Biochemist: The target is a PAS domain-containing protein from Dinghuibacter.

Target sequence: MPMYNTYSFTKSDFAAMLQHIVDLIPDWMFLYDPAEDLVVYHNCKHGWMFRAGAPPPGDVPIRLRELLEPIVVPQDWSILENNARELQQMSGSGVREVRFRLLAQDMIPRYRWCSFRQKVFWQDEGGGVKLILCISSEIRSTLADPLCYS

Starting minibinder: MSREEELEEFLRFYRRMRREFLRDVSEEERKEARTYFDFLETVFDSGLSEEVVDAALREFREFKRRRRRRR

Backbone model:
């Protein structure tokens, strides 16, 4: 029977293996408190979202509105406000996706499509949603025809 | 070995290692470690990333290979 419990070596190798797996994921992944509008943990891969400038520091907690309001196409902000309300009412194991546009000032078109895929991470004993796992991805398949997303 | 069988082997290994890791760390470190493990488990359970599953199986094969060499 194989022994996996060799703490001086195996514990360090296990942590390194998991970190390597996480590091291969290109998407921005974060834990979000929708009631307080706070990102409380993330993998610091939000840089692609800030095409025209340096991304904000990776320190947490930070209000998601503060990160996104400067870079979201203004007409799409209501999508994110509605999403925040809907997240507080999520239950079960479902995935909620929202799509919205990020400003891309030096490109044609002057925006990029972003997807948040969202799943309940933690609920309190009464079923109240406390944390959501969010995975943020760029949607690239429509550079020639952005209207296909709508 | 089928992909499904290998994934099951990986998940058994992961759960064992998680349990032992959390047992042996300080109380302060345990809270942080539990949050990290819960994050990974939520990603695995989401069904959102076959790339993560494939990457996990590649790392697990390499880990097993290293252990064979060290014995």
């Amino acid at each position: 029977m194989p022994m996996y419990n060799t703490y001086s070596f195996t514990k360090s190798d296990f942590a390194a293996m998991l970190q390597h797996i996480v590091d291969l994921i290109p998407d921005w992944m974060f834990l979000y408190d929708p009631a307080e509008d706070l990102v409380v943990y993330h993998n610091c891969k939000h840089g692609w979202m800030f095409r025209a400038g340096a991304p904000p520091p990776g320190d947490v907690p930070i209000r998601l509105r503060e990160l996104l309001e400067p870079i979201v196409v203004p007409q799409d902000w209501s999508i994110l406000e509605n999403n925040a309300r809907e997240l507080q009412q999520m239950s079960g194991s479902g995935v909620r996706e929202v799509r919205f546009r990020l400003l891309a000032q030096d490109m044609i078109p002057r925006y990029r499509w972003c997807s948040f895929r969202q799943k309940v991470f933690w609920q309190d004993e009464g079923g109240g949603v406390k944390l959501i796992l969010c995975i943020s991805s760029e949607i690239r398949s429509t550079l020639a025809d952005p209207l296909c997303y709508s | 070995m089928s992909r499904e069988e290998e994934l099951e082997e990986f998940l058994r290994f992961y759960r064992r290692m998680r349990r032992e890791f959390l047992r042996d760390v300080s109380e302060e470190e345990r809270k942080e470690a539990r949050t990290y493990f819960d994050f990974l488990e939520t990603v695995f359970d989401s069904g959102l990333s076959e790339e993560v599953v494939d990457a996990a199986l590649r790392e697990f094969r390499e880990f097993k290979r290293r252990r064979r060499r060290r014995r």

Structural biologist: Every structure and binding effect we discuss is computed, not measured.

Biochemist: How do the binder changes F10->M + E20->D + L48->I affect the favorability of binding?

Structural biologist: It goes down in the prediction. Binder loop residue L48 originally rests against target V95, R117 and I135, while F10 and E20 in helix 1 make little contact. This candidate cannot be placed reliably, so the cause stays open.

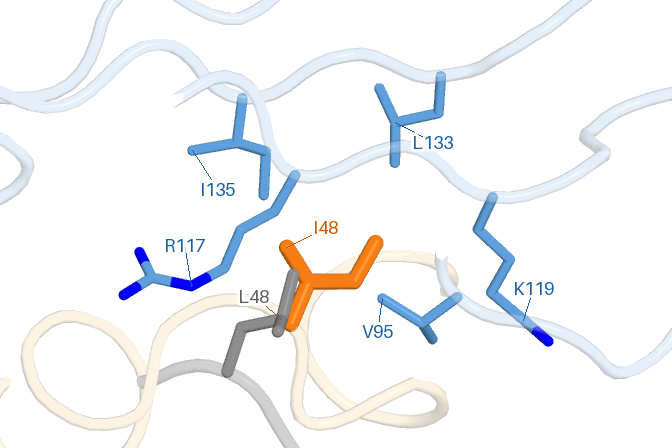
Binder L48->I near target V95, R117 and I135, with the old side chain gray, the new one orange and target residues blue. These views use one predicted model apiece and draw its polar contacts as dashes; some don't hold up in repeat predictions, and the text doesn't count them.

Biochemist: What happens to affinity with F60->K?

Structural biologist: Predicted affinity holds steady, though the binder shifts. Either side chain in helix 3 only grazes target M17, which may explain why a charge can replace the ring. The starting sequence remains the working design.

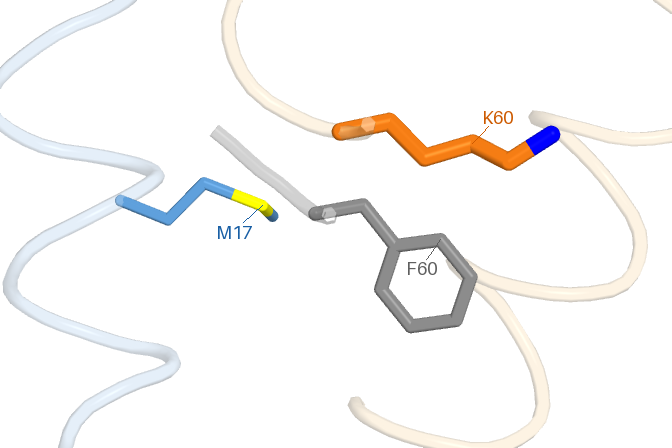
Binder F60->K beside target M17.

Biochemist: What's the verdict on M17->I + E20->T + R67->K?

Structural biologist: Unfavorable: weaker predicted binding. Binder M17 in helix 1 originally meets target T10 and F14; the other two lack stable contacts. Branched isoleucine might fit less well than flexible methionine, but there is no dependable bound structure to check.

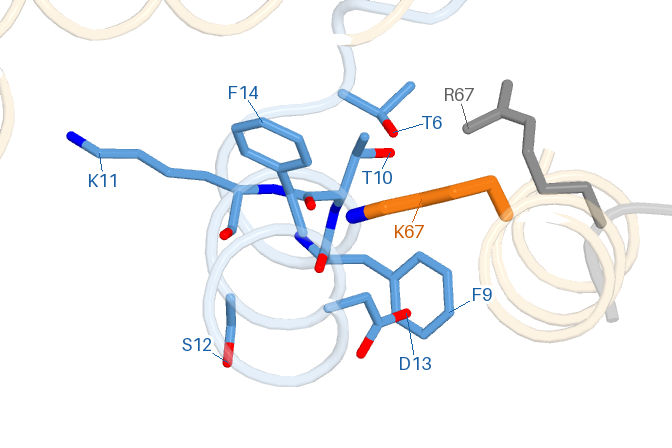
Binder R67->K, overlaid on the earlier pose, near target F9, T10 and D13.

Biochemist: How does V52->R affect the drive to bind?

Structural biologist: It is predicted to drop. Binder V52 in helix 3 lies against target I25. The new arrangement is uncertain, but a long, charged arginine plausibly suits that hydrophobic spot poorly.

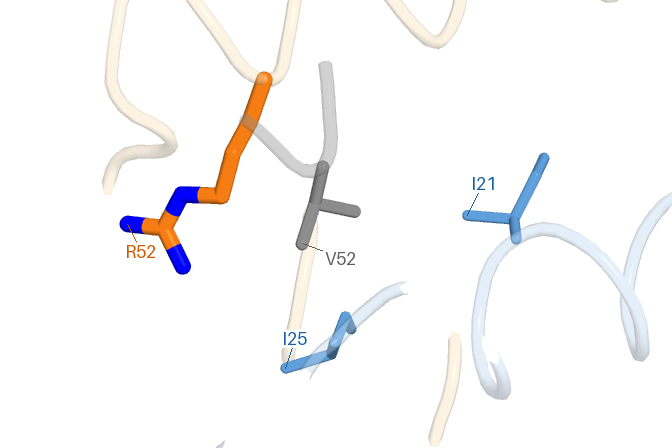
Binder V52->R, overlaid on the earlier pose, near target I21 and I25.

Biochemist: Describe the affinity after A56->H.

Structural biologist: Predicted affinity falls. The small alanine in helix 3 just brushes target I21. There may be no room for a ring, although the candidate has no trustworthy placement to confirm that.

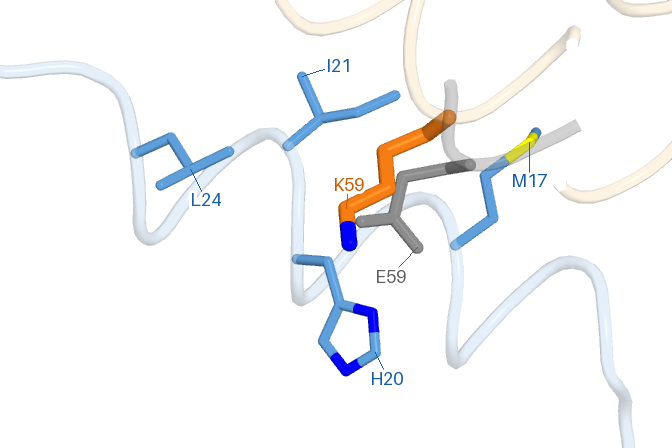
Binder E59->K beside target M17, H20 and I21.

Biochemist: Before we go further, what's the verdict on the candidate that comes between those two, Y36->F + F37->M + E59->K?

Structural biologist: Indifferent: no real predicted difference. In helix 2, F36 sits more firmly on target V22 and Y41, while M37 keeps target F14 but loses L18. Binder K59 stays against target M17, H20 and I21 without glutamate's hydrogen bond to H20. The binder shifts and its F21 leaves target K11, so gains and losses may cancel. Neither this candidate nor the A56->H that follows it is kept.

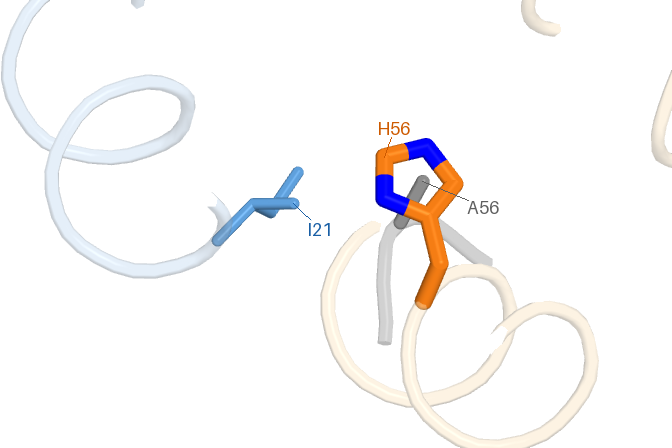
Binder A56->H, overlaid on the earlier pose, beside target I21.

Biochemist: How does favorability respond to Y14->L + V52->L + R58->Y?

Structural biologist: It is essentially unaffected in the model. The leucines preserve hydrophobic contacts, position 14 with target F14 and L18, and position 52 with target I25. Binder position 58 loses a marginal touch on target L24, and binder R67 gains a salt bridge to target D13. Nothing carries forward.

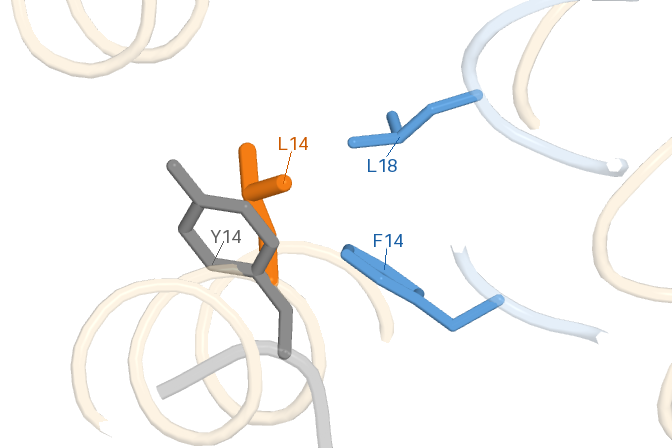
Binder Y14->L beside target F14 and L18.

Biochemist: What does R67->N do to affinity?

Structural biologist: Predicted affinity rises sharply. Arginine at the end of helix 3 has no steady partner, whereas asparagine rests on target F9 and forms a backbone-to-backbone hydrogen bond with target S8. Binder R69 also engages target Y7. Asparagine may let the tail's backbone settle along this target loop, outweighing a new approach of like charges, binder R23 and target K11. This becomes the working design.

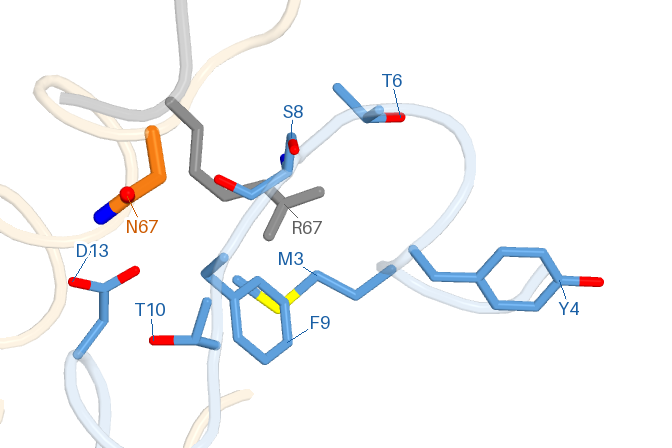
Binder R67->N near target T6, S8 and F9.

Biochemist: What's the verdict on F39->M?

Structural biologist: Unfavorable: weaker modelled binding. Binder F39 in helix 2 nestles among target M29, F30, L31, Y41 and L133. Methionine trades F30 for F121, while binder T42 loses target F121 and binder V43 slips from target L133 to I135. In this setting, the ring may help organize neighboring contacts.

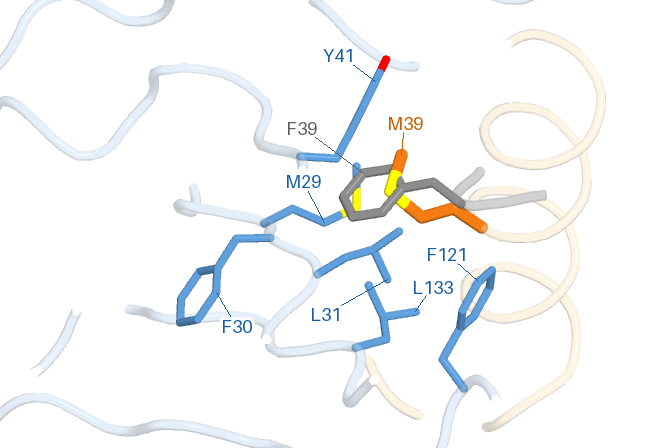
Binder F39->M among target M29, F30, L31, Y41 and F121.

Biochemist: How is favorability affected by V43->L + A55->I + F60->Y?

Structural biologist: It goes up in the prediction. L43 in helix 2 keeps target M29 and L133 and adds I135. In helix 3, I55 covers target I21, L24 and I25, where alanine only skims I21. Position 60 loosens its contact with target M3. Fuller hydrophobic packing probably helps, though no single change can take the credit. All three join the working design.

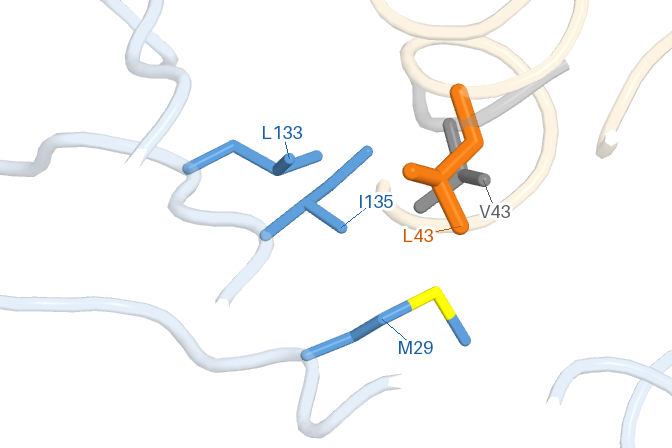
Binder V43->L beside target M29, L133 and I135.

Biochemist: And the verdict on F39->M in this background?

Structural biologist: Indifferent: predicted binding is about the same. Methionine again exchanges target F30 for F121, but now binder T35 also reaches F121 and binder L48 reaches target L133. The remodelled surroundings may cushion the loss of the ring. F39 stays.

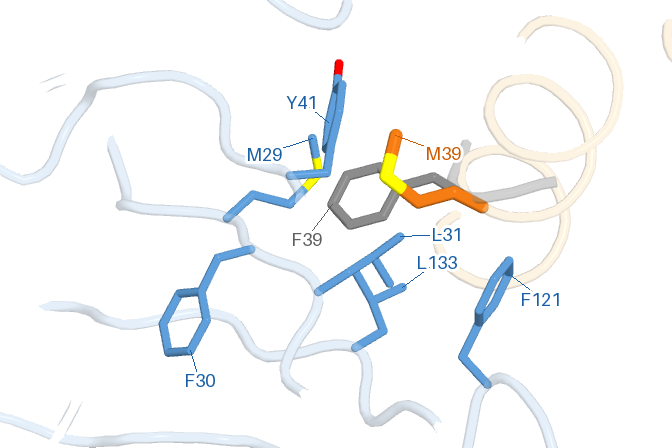
Binder F39->M among target F30, Y41, F121 and L133.

Biochemist: How does L48->Y affect the drive to bind?

Structural biologist: It is predicted to drop steeply. The loop leucine fits against target V95, R117, Q118, K119 and I135. Tyrosine loses Q118 but adds L133 and hydrogen bonds to the target backbone. Elsewhere, binder F39 loses target F30, and target K119 trades binder S46 for a salt bridge with D45. The bulkier ring may disturb the fit, though the contacts hardly explain so large a loss.

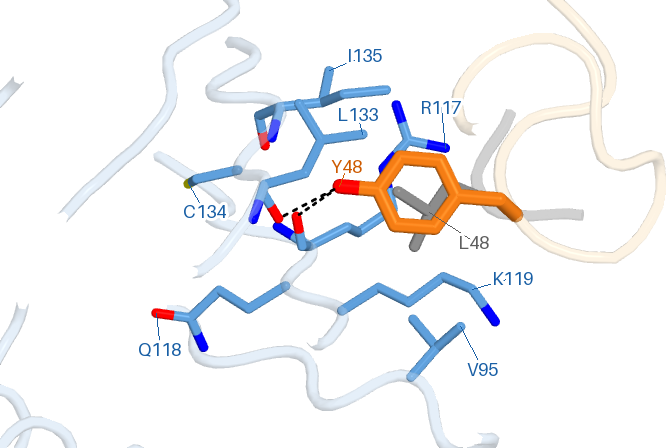
Binder L48->Y among target V95, R117, K119, L133 and I135.

Biochemist: Describe the affinity after R18->A + E32->P + F39->M.

Structural biologist: Predicted affinity holds steady. Binder position 18 only grazes target F14 either way, and position 32 has no lasting contact. M39 gives up target M29 and F30 for F121, while binder T35, Y36 and L48 gain contacts that may compensate. The working design stands.

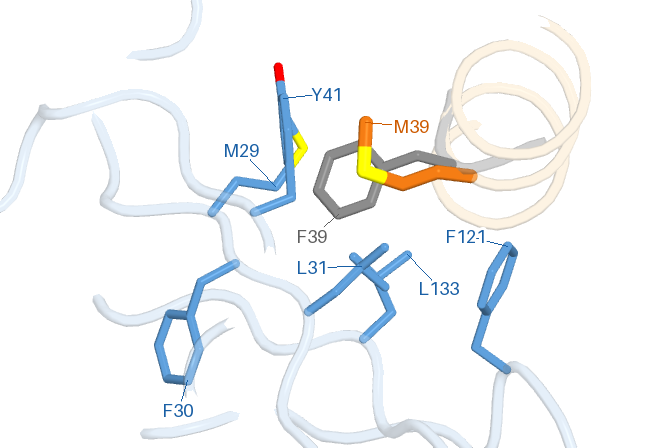
Binder F39->M among target M29, L31, Y41 and F121.

Biochemist: What's the verdict on Y14->M?

Structural biologist: Indifferent: no real computed difference. Methionine in helix 1 covers target F14 and L18 as tyrosine does. Binder F10 moves onto those residues as binder F37 leaves them, suggesting that this patch accepts various hydrophobic partners. Y14 stays.

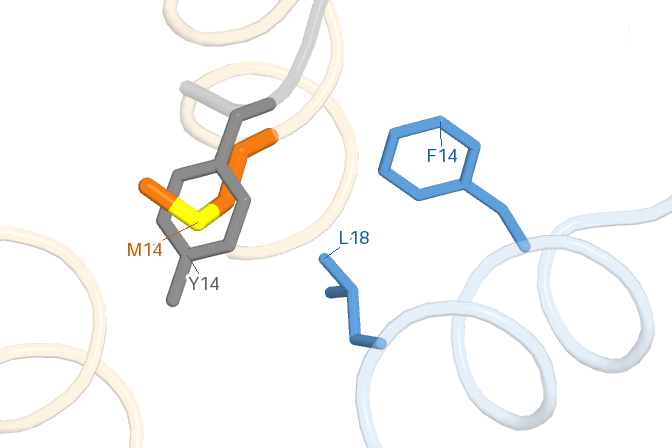
Binder Y14->M beside target F14 and L18.

Biochemist: How does favorability respond to D24->E + S49->D + A56->P?

Structural biologist: It goes far down in the prediction. Beforehand, binder D24 forms a salt bridge with target K11, loop residue S49 skims target R117 and I135, and A56 sits on target I21. Proline could disrupt helix 3, but no reliable complex emerges and the effects cannot be separated.

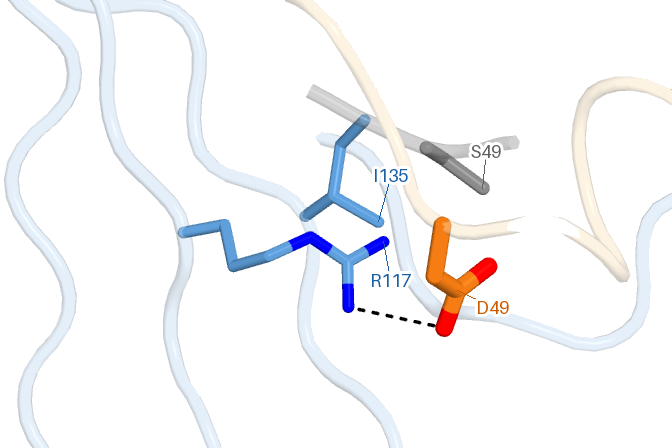
Binder S49->D near target R117 and I135.

Biochemist: What happens to affinity with M17->Q + V52->Q + R69->T?

Structural biologist: Predicted affinity falls sharply. Binder Q17 keeps target F14 but loses F9, and T69 loses the tail's backbone hydrogen bond to target T6. Q52 retains target I25 and adds a hydrogen bond to D27. The binder shifts, and its salt bridge to target K11 breaks. Polar groups at hydrophobic sites and a loosened tail may both contribute.

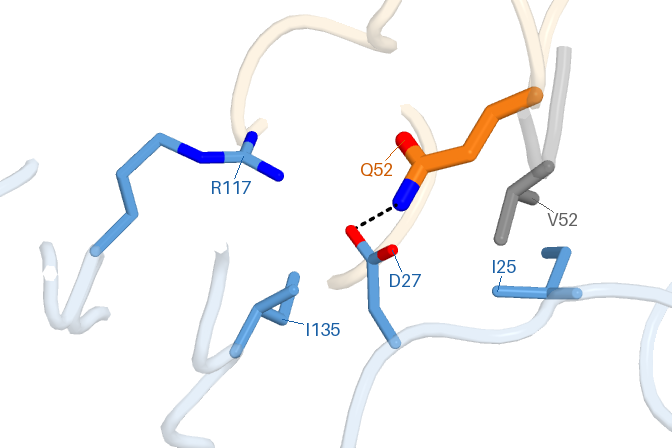
Binder V52->Q near target I25 and D27, with the old binder overlaid on the new pose.

Biochemist: What's the verdict on F37->Y + L43->M + L48->Y?

Structural biologist: Unfavorable: much weaker predicted binding. Y37 keeps target F14 and L18, while M43 abandons target L133 and I135 for I25. Y48 again loses target Q118 and reaches L133. Since L48->Y fares badly alone, it is the leading suspect.

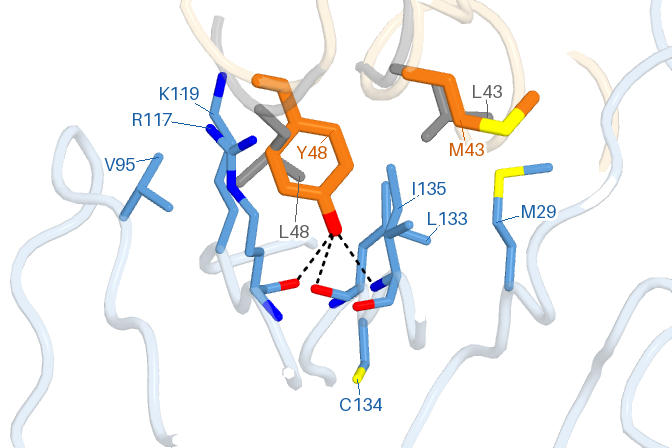
Binder L48->Y + L43->M among target M29, V95, R117, L133 and I135.

Biochemist: How is favorability affected by M17->F + S46->W + R68->T?

Structural biologist: It goes down in the model. F17 loses target F9 but adds K11, A15 and L18. In helix 2, S46 meets only target K119, whereas tryptophan spreads across the patch that binder L48 uses. T68 nearly lets go of target Y7, and binder F37 and F39 lose contacts. The larger rings may displace existing packing.

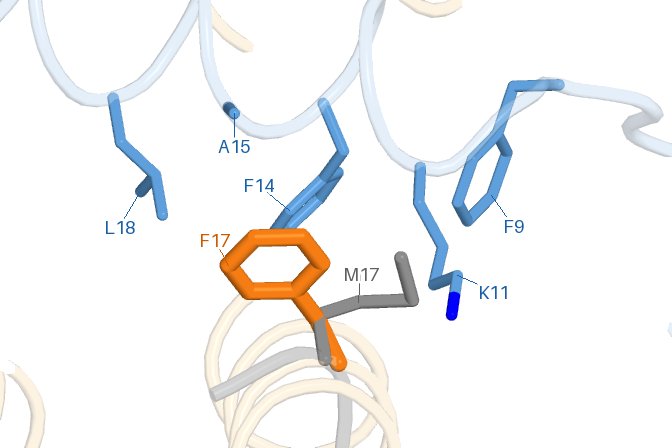
Binder M17->F near target F9, K11, F14 and L18.

Biochemist: Which design is best overall?

Structural biologist: The one carrying V43->L + A55->I + F60->Y + R67->N. It has a confidently modelled interface and is predicted to bind far better than the start.

Its sequence: MSREEELEEFLRFYRRMRREFLRDVSEEERKEARTYFDFLETLFDSGLSEEVVDIALREYREFKRRNRRRR

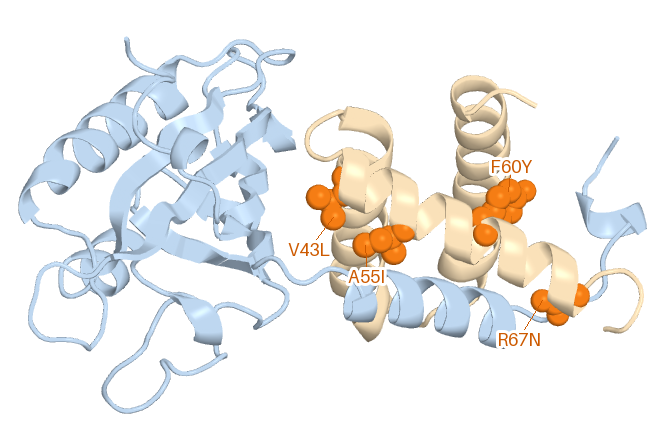
The final complex, with the target pale blue, the binder pale orange and side chains that differ from the start as orange spheres.

Biochemist: What does this target want from a binder?

Structural biologist: The predictions favor well-sized hydrophobic side chains. Binder F39 and L43 cover the target's strands around M29 and L133, and leucine at 48 fits beside target V95, R117 and I135. Binder V52, I55 and a small A56 cover target I21, L24 and I25, while Y14, M17 and F37 gather around target F14. Asparagine at 67 is the clearest single gain, apparently securing the tail to the target backbone.

Binder position 14 tolerates leucine or methionine, and 39 accepts methionine only in some backgrounds. The predictions argue against tyrosine at 48, arginine at 52 and histidine at 56. Less certainly, because the changes come in groups, they also discourage proline in helix 3, polar residues on the hydrophobic face and anything that loosens the tail.